# An antibody Fv against a fungal Kp4 domain protein

The starting design is an antibody Fv, a pair of heavy and light variable domains, set against a fungal killer toxin Kp4 domain-containing protein. Every structure and binding effect described here is computed, so each is a plausible estimate and none is a measurement.

Target sequence: MHFTTLIASAVLALGVSAEGINCHGSSNCANAGFKLTGLLRTAQDLNDNKWYYNGQHIACWQALDKTGFCAFLQNTGGLPGKDIKKLLQELVNHGCAKCGSVPAFYPSDNDIKSHGMLTVNYVSKTNCNGLC

Starting design: VH: QVQLVQSGAEVKKPGASVKVSCKVSGYTFGSYEIHWVRQAPGKGLEWMGGFEPIFSDAIYAQKFQGRVTMTEDTSTDTAYMELSSLRSEDTAVYYCATESWLSPIKGALLPWGRGTLVTVSS VL: QSALTQPPSASGSPGQSVTISCTGTSSDIGGYNFVSWYQQHPGKAPKLMIYEVSKRPSGVPDRFSGSKSGNTASLTVSGLQAEDEADYYCSSFVVGEDIWVFGTGTKVTVL

The predicted pose of the binder on its target:
């Protein structure tokens, strides 16, 4: 039956719909104290209209020794706080407990070479320019 | 297909410094950590430290604190390990190896470079 | 930071099994499930055989298996073949201290 062919055509029409989100990161992401849901809660205080750029520590969970876990952008043109909040929620909805990455234009365009991604990962020297 | 290409063998005198390079290809956006592991002749593997290129963060094994510097030139994706005040016991093969942030493989190093022999002799 | 303790050698005949131990402490092997095993042939770089105690990367045959009990991890090579003759190193990653600890190494000889 051509029904499955039509489903495949719908996938092709949507472009890249492969694995968009991953829950991977540094081996330090096994940290027992850090939870992605806590970072998402902290990130609710981001200004929706403020723009963030690659390499900025947008929101962080910081341990006593200044190590921690931060949200930051990679290979993007920048994103506003409202999009950061949305993408962090997408990581949590996907089931990531600690670390992970989500395409900046998820789910409509998962090409990270073109649009980059939002990453939550371990940072050995946190810089609380955003929220802690 | 990630590739790590290391610089060639070096011979140094005691007290000198050596800078070994490791060109990384096949990763995108600096989403990896690079680690340096050495192996003296007939001996085991010894972790020297690691470097994260996005934030230029380095962490060194306590034994090498003050003698080692790890860097990366992100424009060429080339990592460097520089070891100063060389002694004869620093004679070893020096490996670079990576851990990908985008891979499910955790707590392990994959892939490894071929190694760079550094010989320290008077 | 002490190296993980491995026997210096082990041997077996083709088709037999060899088990290599890797003993650490509650701060490394006992504290985390980040135990890995590397195979190293002479003149070659280490090759990852096992990660996260018991997982195999793609391309590693299932005759290589790993396990852990308390502070001791084990690598078992079943159906021993000539090409399994190599040095084997365990390692442990210690979360939060950002250190890698390698074992002392075991030379496996195929008789």
């Amino acid at each position: 039956m051509h029904f499955t062919t039509l489903i495949a055509s719908a996938v092709l029409a949507l472009g890249v719909s492969a694995e968009g989100i991953n829950c991977h990161g540094s081996s330090n992401c096994a940290n027992a104290g850090f939870k992605l849901t806590g970072l998402l809660r902290t990130a609710q205080d981001l200004n929706d209209n403020k723009w963030y750029y690659n390499g900025q520590h947008i929101a962080c969970w910081q341990a006593l020794d200044k190590t921690g876990f931060c949200a930051f952008l990679q290979n993007t043109g920048g994103l506003p706080g409202k999009d950061i909040k949305k993408l962090l929620q997408e990581l949590v909805n996907h089931g990531c407990a600690k670390c992970g990455s989500v395409p900046a234009f998820y789910p409509s365009d998962n090409d990270i070479k073109s649009h980059g991604m939002l990453t939550v990962n371990y940072v050995s020297k946190t810089n609380c320019n955003g929220l802690c | 297909q990630v590739q790590l290409v290391q610089s060639g063998a070096e011979v140094k005198k005691p007290g000198a410094s050596v800078k070994v390079s490791c060109k990384v290809s096949g990763y995108t956006f600096g989403s990896y950590e690079i680690h340096w592991v050495r192996q003296a002749p007939g001996k085991g593997l010894e972790w020297m430290g690691g470097f994260e290129p996005i934030f230029s963060d380095a962490i060194y094994a306590q034994k090498f604190q003050g003698r080692v510097t790890m860097t990366e030139d992100t424009s060429t994706d080339t990592a460097y390990m520089e070891l100063s005040s060389l002694r004869s016991e620093d004679t070893a093969v020096y490996y670079c190896a990576t851990e990908s942030w985008l891979s499910p493989i955790k707590g392990a190093l994959l892939p490894w470079g071929r190694g760079t022999l550094v010989t320290v002799s008077s | 930071q002490s190296a993980l303790t491995q026997p210096p050698s082990a041997s077996g005949s083709p088709g037999q099994s060899v088990t290599i131990s890797c003993t650490g402490t509650s701060s490394d092997i006992g504290g985390y499930n980040f135990v890995s095993w590397y195979q190293q042939h002479p003149g070659k770089a280490p090759k990852l055989m096992i990660y996260e105690v018991s997982k195999r990367p793609s391309g590693v045959p299932d005759r290589f298996s790993g396990s852990k009990s308390g502070n001791t991890a084990s690598l078992t090579v079943s159906g021993l073949q000539a090409e399994d003759e190599a040095d084997y190193y365990c390692s442990s990653f210690v979360v939060g201290e950002d250190i890698w600890v390698f074992g002392t190494g075991t030379k496996v000889t195929v008789l």

Numbering runs sequentially along each chain and follows no antibody scheme. Binder residues are labeled heavy or light.

CDR-H3 lies along the target's G25 to S27. Heavy W101 pairs its backbone with that of target G25, heavy K106 hydrogen-bonds to the same glycine, and heavy E99 and G107 bond to target S27. Nearby, CDR-H1 reaches target S26 and Q74, while heavy I54 and F55 of CDR-H2 rest against target F72. The light chain covers the target's helical residues S27, N28 and A30 and extends to its Y122.

## 1. Heavy S100M

Heavy S100, in CDR-H3, only grazes target G25. Swapping it for methionine is predicted to diminish binding greatly, and the starting design remains the running best. The mutant has no reliable placement on the target, so its contacts are unknown. One possibility is that a long side chain does not fit where the loop approaches the target backbone.

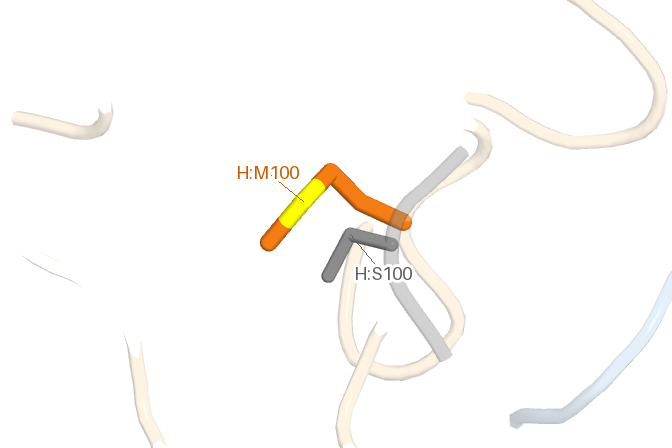
Heavy S100M is laid onto the earlier pose, with the old side chain gray and the new one orange; target residues, blue in the close-ups, are too distant to appear here. Each close-up shows one of several predicted models, with close polar atoms joined by dashes; the text follows the consensus of the predictions, so the two can differ.

## 2. Heavy S103G

Farther along CDR-H3, heavy S103 brushes target H24. Glycine here is computed to be strongly unfavorable, and the swap is dropped. No dependable binding mode emerges. Since the serine offers so little contact, the cost may lie in loop shape, which glycine tends to loosen.

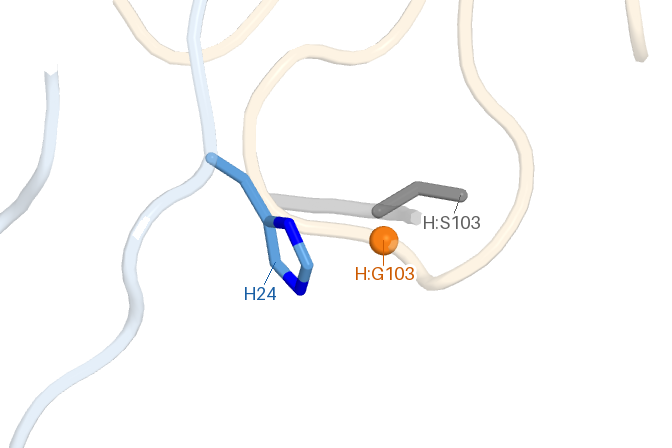
Heavy S103G is overlaid on the earlier pose beside target H24.

## 3. Heavy D57I

This swap puts isoleucine at heavy D57, a CDR-H2 residue in faint contact with target S124 and K125. It is predicted to diminish binding sharply and is not kept. The complex cannot be modeled with confidence, but a branched hydrocarbon is plausibly a poorer neighbor than aspartate for a hydroxyl and a positively charged lysine.

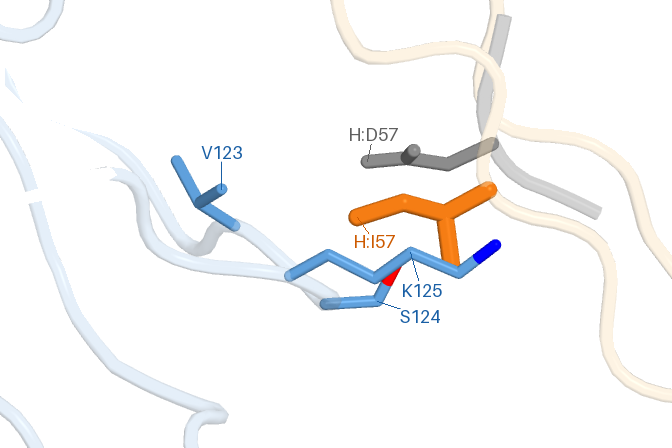
Heavy D57I is placed on the earlier pose with target V123, S124 and K125.

## 4. Heavy F29L and heavy I54V

Leucine replaces heavy F29 in CDR-H1, and valine replaces heavy I54 in CDR-H2. The phenylalanine lies against target N75, I112 and K113 and bonds through its backbone to target Q74, while the isoleucine meets target F72 and Q74.

The pair is computed to be highly unfavorable, leaving the running best unchanged. The mutant's position on the target is uncertain. Both side chains shrink and may leave gaps around target Q74, although neither swap can be blamed individually.

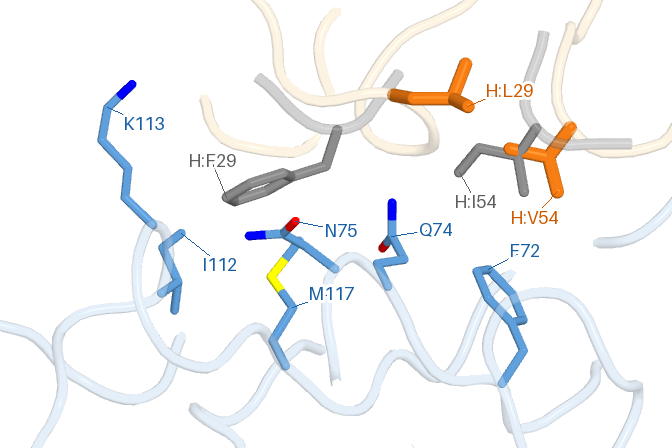
Heavy F29L and I54V are superimposed on the earlier pose with target F72, Q74, N75, I112, K113 and M117.

## 5. Heavy I54F

Heavy I54, resting on target F72 and Q74, now becomes phenylalanine. The swap is predicted to boost binding, and this mutant becomes the running best. The ring keeps both neighbors and also reaches target G55. Glycine leaves its backbone exposed, and a broad, flat side chain probably covers that surface better than isoleucine can.

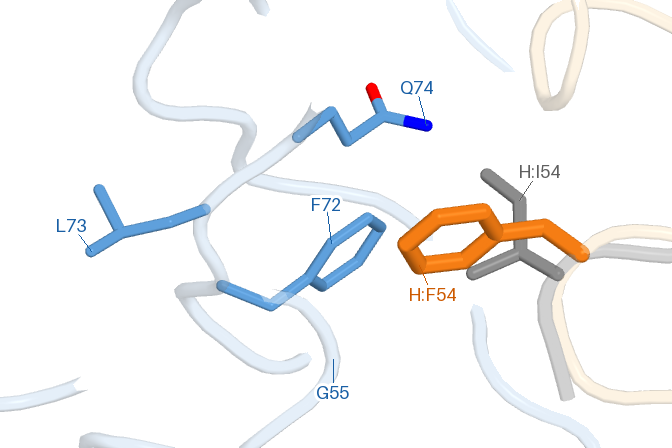
Heavy I54F is shown with target G55, F72, L73 and Q74.

## 6. Light G96T

In CDR-L3, the backbone of light G96 hydrogen-bonds to target N28. A swap to threonine is computed to be about neutral, so the running best keeps glycine. The threonine has no persistent contact with the target. That suggests the backbone bond is dispensable, perhaps because other residues of the loop also engage target N28.

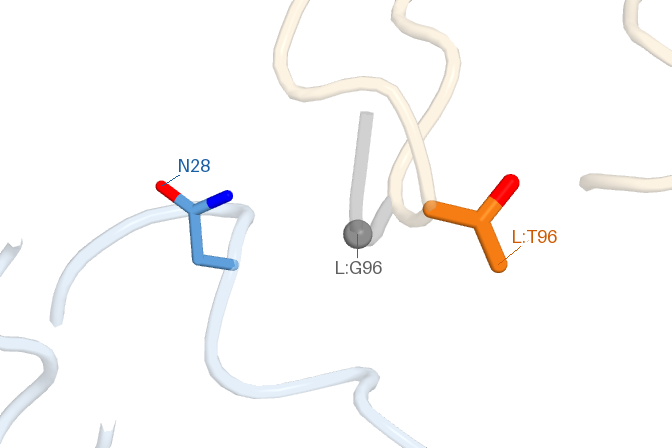
Light G96T appears next to target N28.

## 7. Heavy S103Y

Tyrosine takes the place of heavy S103, still at the margin of target H24. This is predicted to diminish binding severely, and serine stays. The tyrosine makes only the same glancing contact, and the Fv shifts on the target. With both glycine and tyrosine faring badly, serine may suit the loop by being compact without being too flexible.

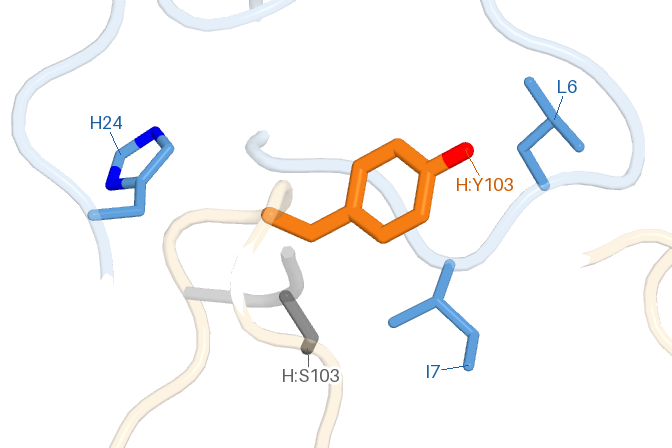
Heavy S103Y is drawn with target L6, I7 and H24.

## 8. Heavy W101G

Heavy W101 of CDR-H3 presses against target G25, S26 and N121 in the running best and shares a backbone hydrogen bond with that glycine. Removing its side chain is computed to be very unfavorable, and the mutant is discarded. No trustworthy complex results. Glycine could in principle form the same backbone bond, so the loss probably reflects the indole's packing and the firmer backbone of tryptophan.

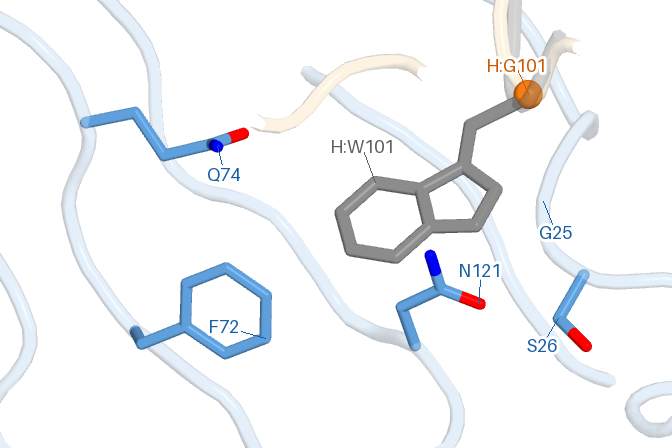
Heavy W101G is laid over the earlier pose with target G25, S26, F72, Q74 and N121.

## 9. Heavy P104G

This mutant has glycine for heavy P104, a CDR-H3 residue that skims target H24. The swap is predicted to diminish binding greatly, so proline is retained. The Fv again finds no well-defined position. Exchanging the most constrained residue for the most flexible likely makes the loop's binding shape harder to hold.

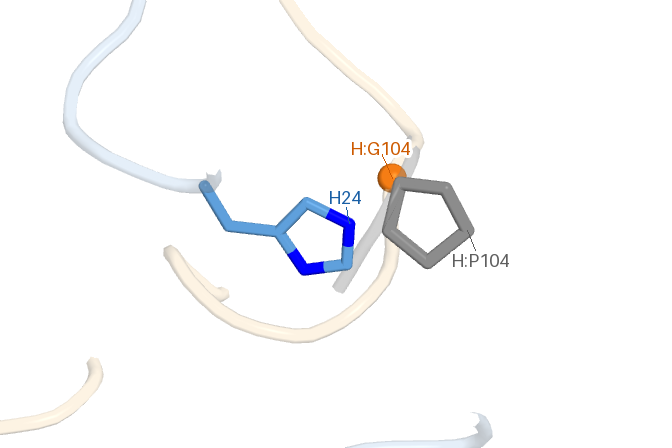
Heavy P104G is shown alongside target H24.

## 10. Heavy L102G

Heavy L102, also in CDR-H3, makes light contact with target G15, N22 and H24. Glycine is computed to be unfavorable here, though less so than at the neighboring positions, and is not carried forward. The new residue forms a backbone hydrogen bond to target H24. That bond apparently does not repay the lost hydrophobic bulk or the added flexibility.

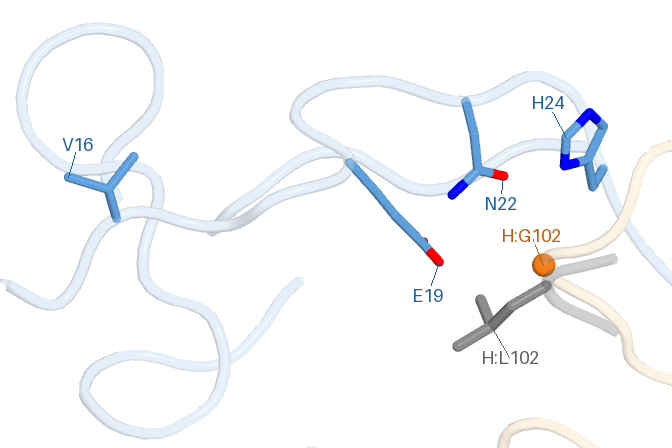
Heavy L102G appears with target V16, E19, N22 and H24.

## 11. Heavy F29T and heavy S103L

Heavy F29 becomes threonine and heavy S103 becomes leucine. In the running best, the former only grazes target Q74 and the latter target H24. Together the swaps are predicted to diminish binding steeply, and both are dropped.

The threonine has no lasting target contact, and the leucine remains at the fringe of target H24. The Fv also moves, and heavy W101 loses its packing against target S26. This resembles the shift with tyrosine at heavy position 103, but losing the CDR-H1 ring could contribute too.

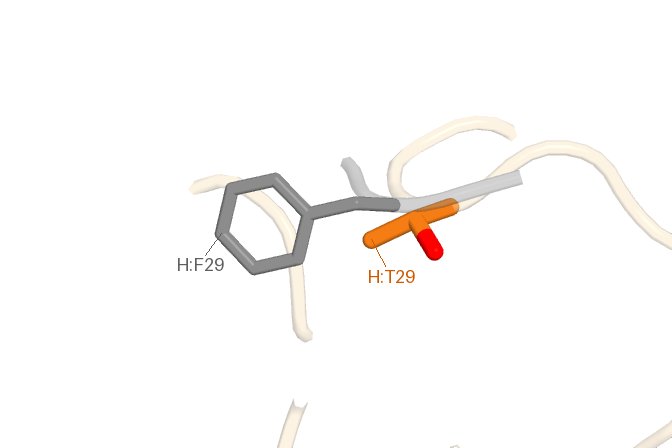
Heavy F29T is shown with no target residue near enough to draw.

## 12. Light F34L

Light F34, in CDR-L1, sits against the target helix at S27 and A30. The swap to leucine is computed to be favorable and joins heavy I54F in the running best. Leucine touches the same residues more lightly, so the contacts do not explain the gain. A smaller side chain may let the surrounding loops settle more comfortably.

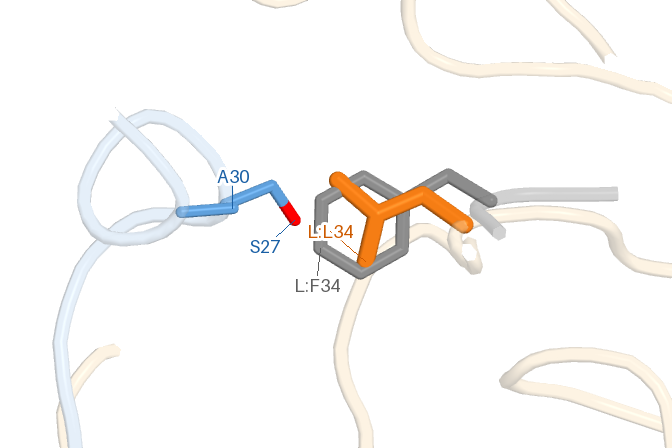
Light F34L is drawn beside target S27 and A30.

## 13. Heavy P53V and heavy L102F

Valine replaces heavy P53, a CDR-H2 residue with no consistent target contact, and phenylalanine replaces heavy L102, which by now rests on target M117. The combination is predicted to boost binding, and both swaps enter the running best.

The valine likewise makes no stable contact, the phenylalanine stays on target M117, and heavy P104 loses packing it had acquired against target H24. Aromatic rings often pair well with methionine, while replacing proline could relax CDR-H2. Either swap, or both, might account for the gain.

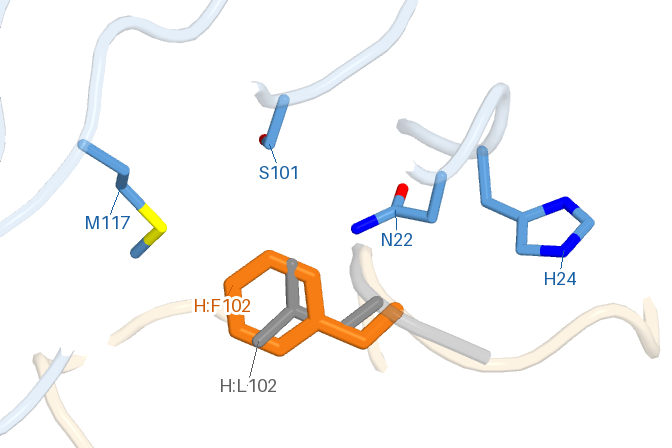
Heavy L102F is shown with target N22, H24, S101 and M117.

## 14. Heavy F54I

Heavy F54, covering target G55, F72 and Q74, returns to isoleucine. The reversal is computed to be unfavorable, so phenylalanine stays. Isoleucine retains only a faint contact with target Q74. Elsewhere, heavy E33 gains a hydrogen bond to target S26, and heavy E52 takes over from heavy D57 in bonding to target S124. These polar gains seem unable to replace the ring's packing, which is now preferred in two different backgrounds.

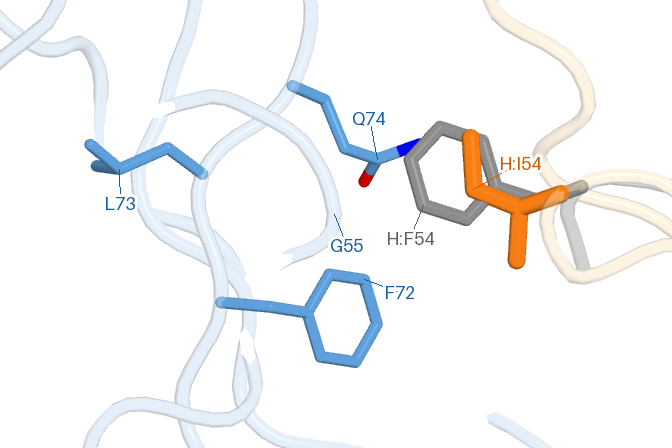
Heavy F54I appears with target G55, F72, L73 and Q74.

## 15. Light F93P

Light F93 of CDR-L3 lies against target S27 and N28. Proline in its place is predicted to diminish binding greatly, and the running best stands. The proline scarcely reaches target S27, and heavy E99 and G107 lose their hydrogen bonds to that serine. Light V95 no longer packs against target N28, although light D98 gains packing with target Y122. The ring probably helps seat the helix between the two chains, and proline may also distort the loop.

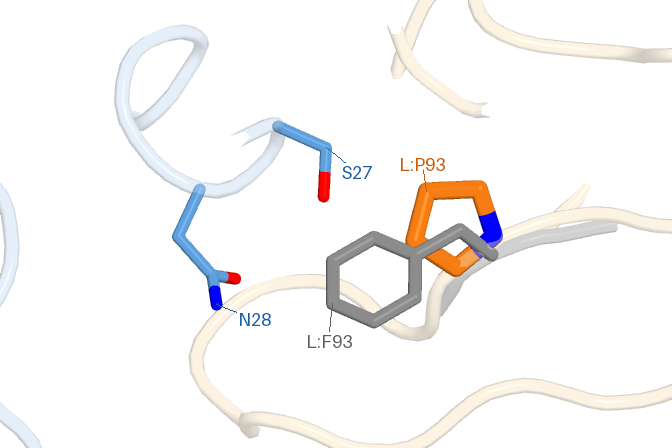
Light F93P is shown next to target S27 and N28.

## The final design

The overall best is mutant 13, which carries heavy P53V, I54F and L102F together with light F34L. It is computed to be far more favorable than the starting design, and its interface is predicted with confidence.

Final design: VH: QVQLVQSGAEVKKPGASVKVSCKVSGYTFGSYEIHWVRQAPGKGLEWMGGFEVFFSDAIYAQKFQGRVTMTEDTSTDTAYMELSSLRSEDTAVYYCATESWFSPIKGALLPWGRGTLVTVSS VL: QSALTQPPSASGSPGQSVTISCTGTSSDIGGYNLVSWYQQHPGKAPKLMIYEVSKRPSGVPDRFSGSKSGNTASLTVSGLQAEDEADYYCSSFVVGEDIWVFGTGTKVTVL

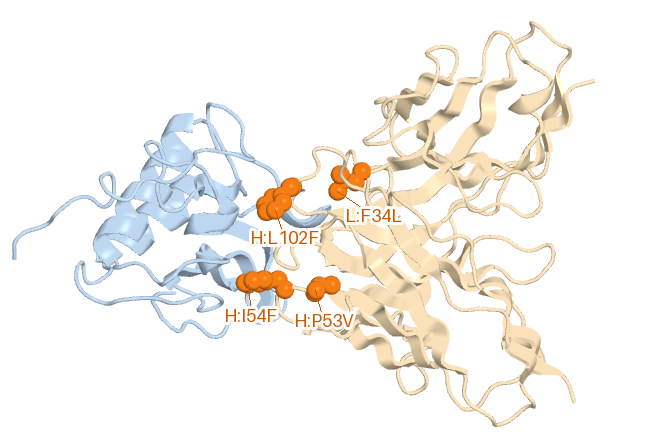
The whole final complex is shown with the target pale blue, the binder pale orange and the side chains that differ from the start as orange spheres.

## What this target wants from a binder

The predictions favor a hydrogen-bonded center flanked by aromatic packing. At the center, heavy W101 and K106 engage target G25, while heavy E99 and the backbone of heavy G107 hold target S27. Light F93, V95 and D98 gather around target N28. Of these positions, single swaps support keeping the large rings at heavy 101 and light 93.

On the flanks, heavy F54 and F55 cover target G55 and F72, with phenylalanine clearly preferred to isoleucine at heavy 54. Heavy F29 and F102 meet target M117, though the value of those rings is never isolated. Heavy 57 favors aspartate, which bonds to target S124, over isoleucine. Larger is not always better, since light 34 favors leucine over phenylalanine.

The predictions argue against glycine anywhere from heavy 101 to 104, bulky replacements for the serines at heavy 100 and 103, and proline at light 93. Several of these CDR-H3 positions hardly touch the target, which suggests that preserving the loop's shape matters alongside direct contact.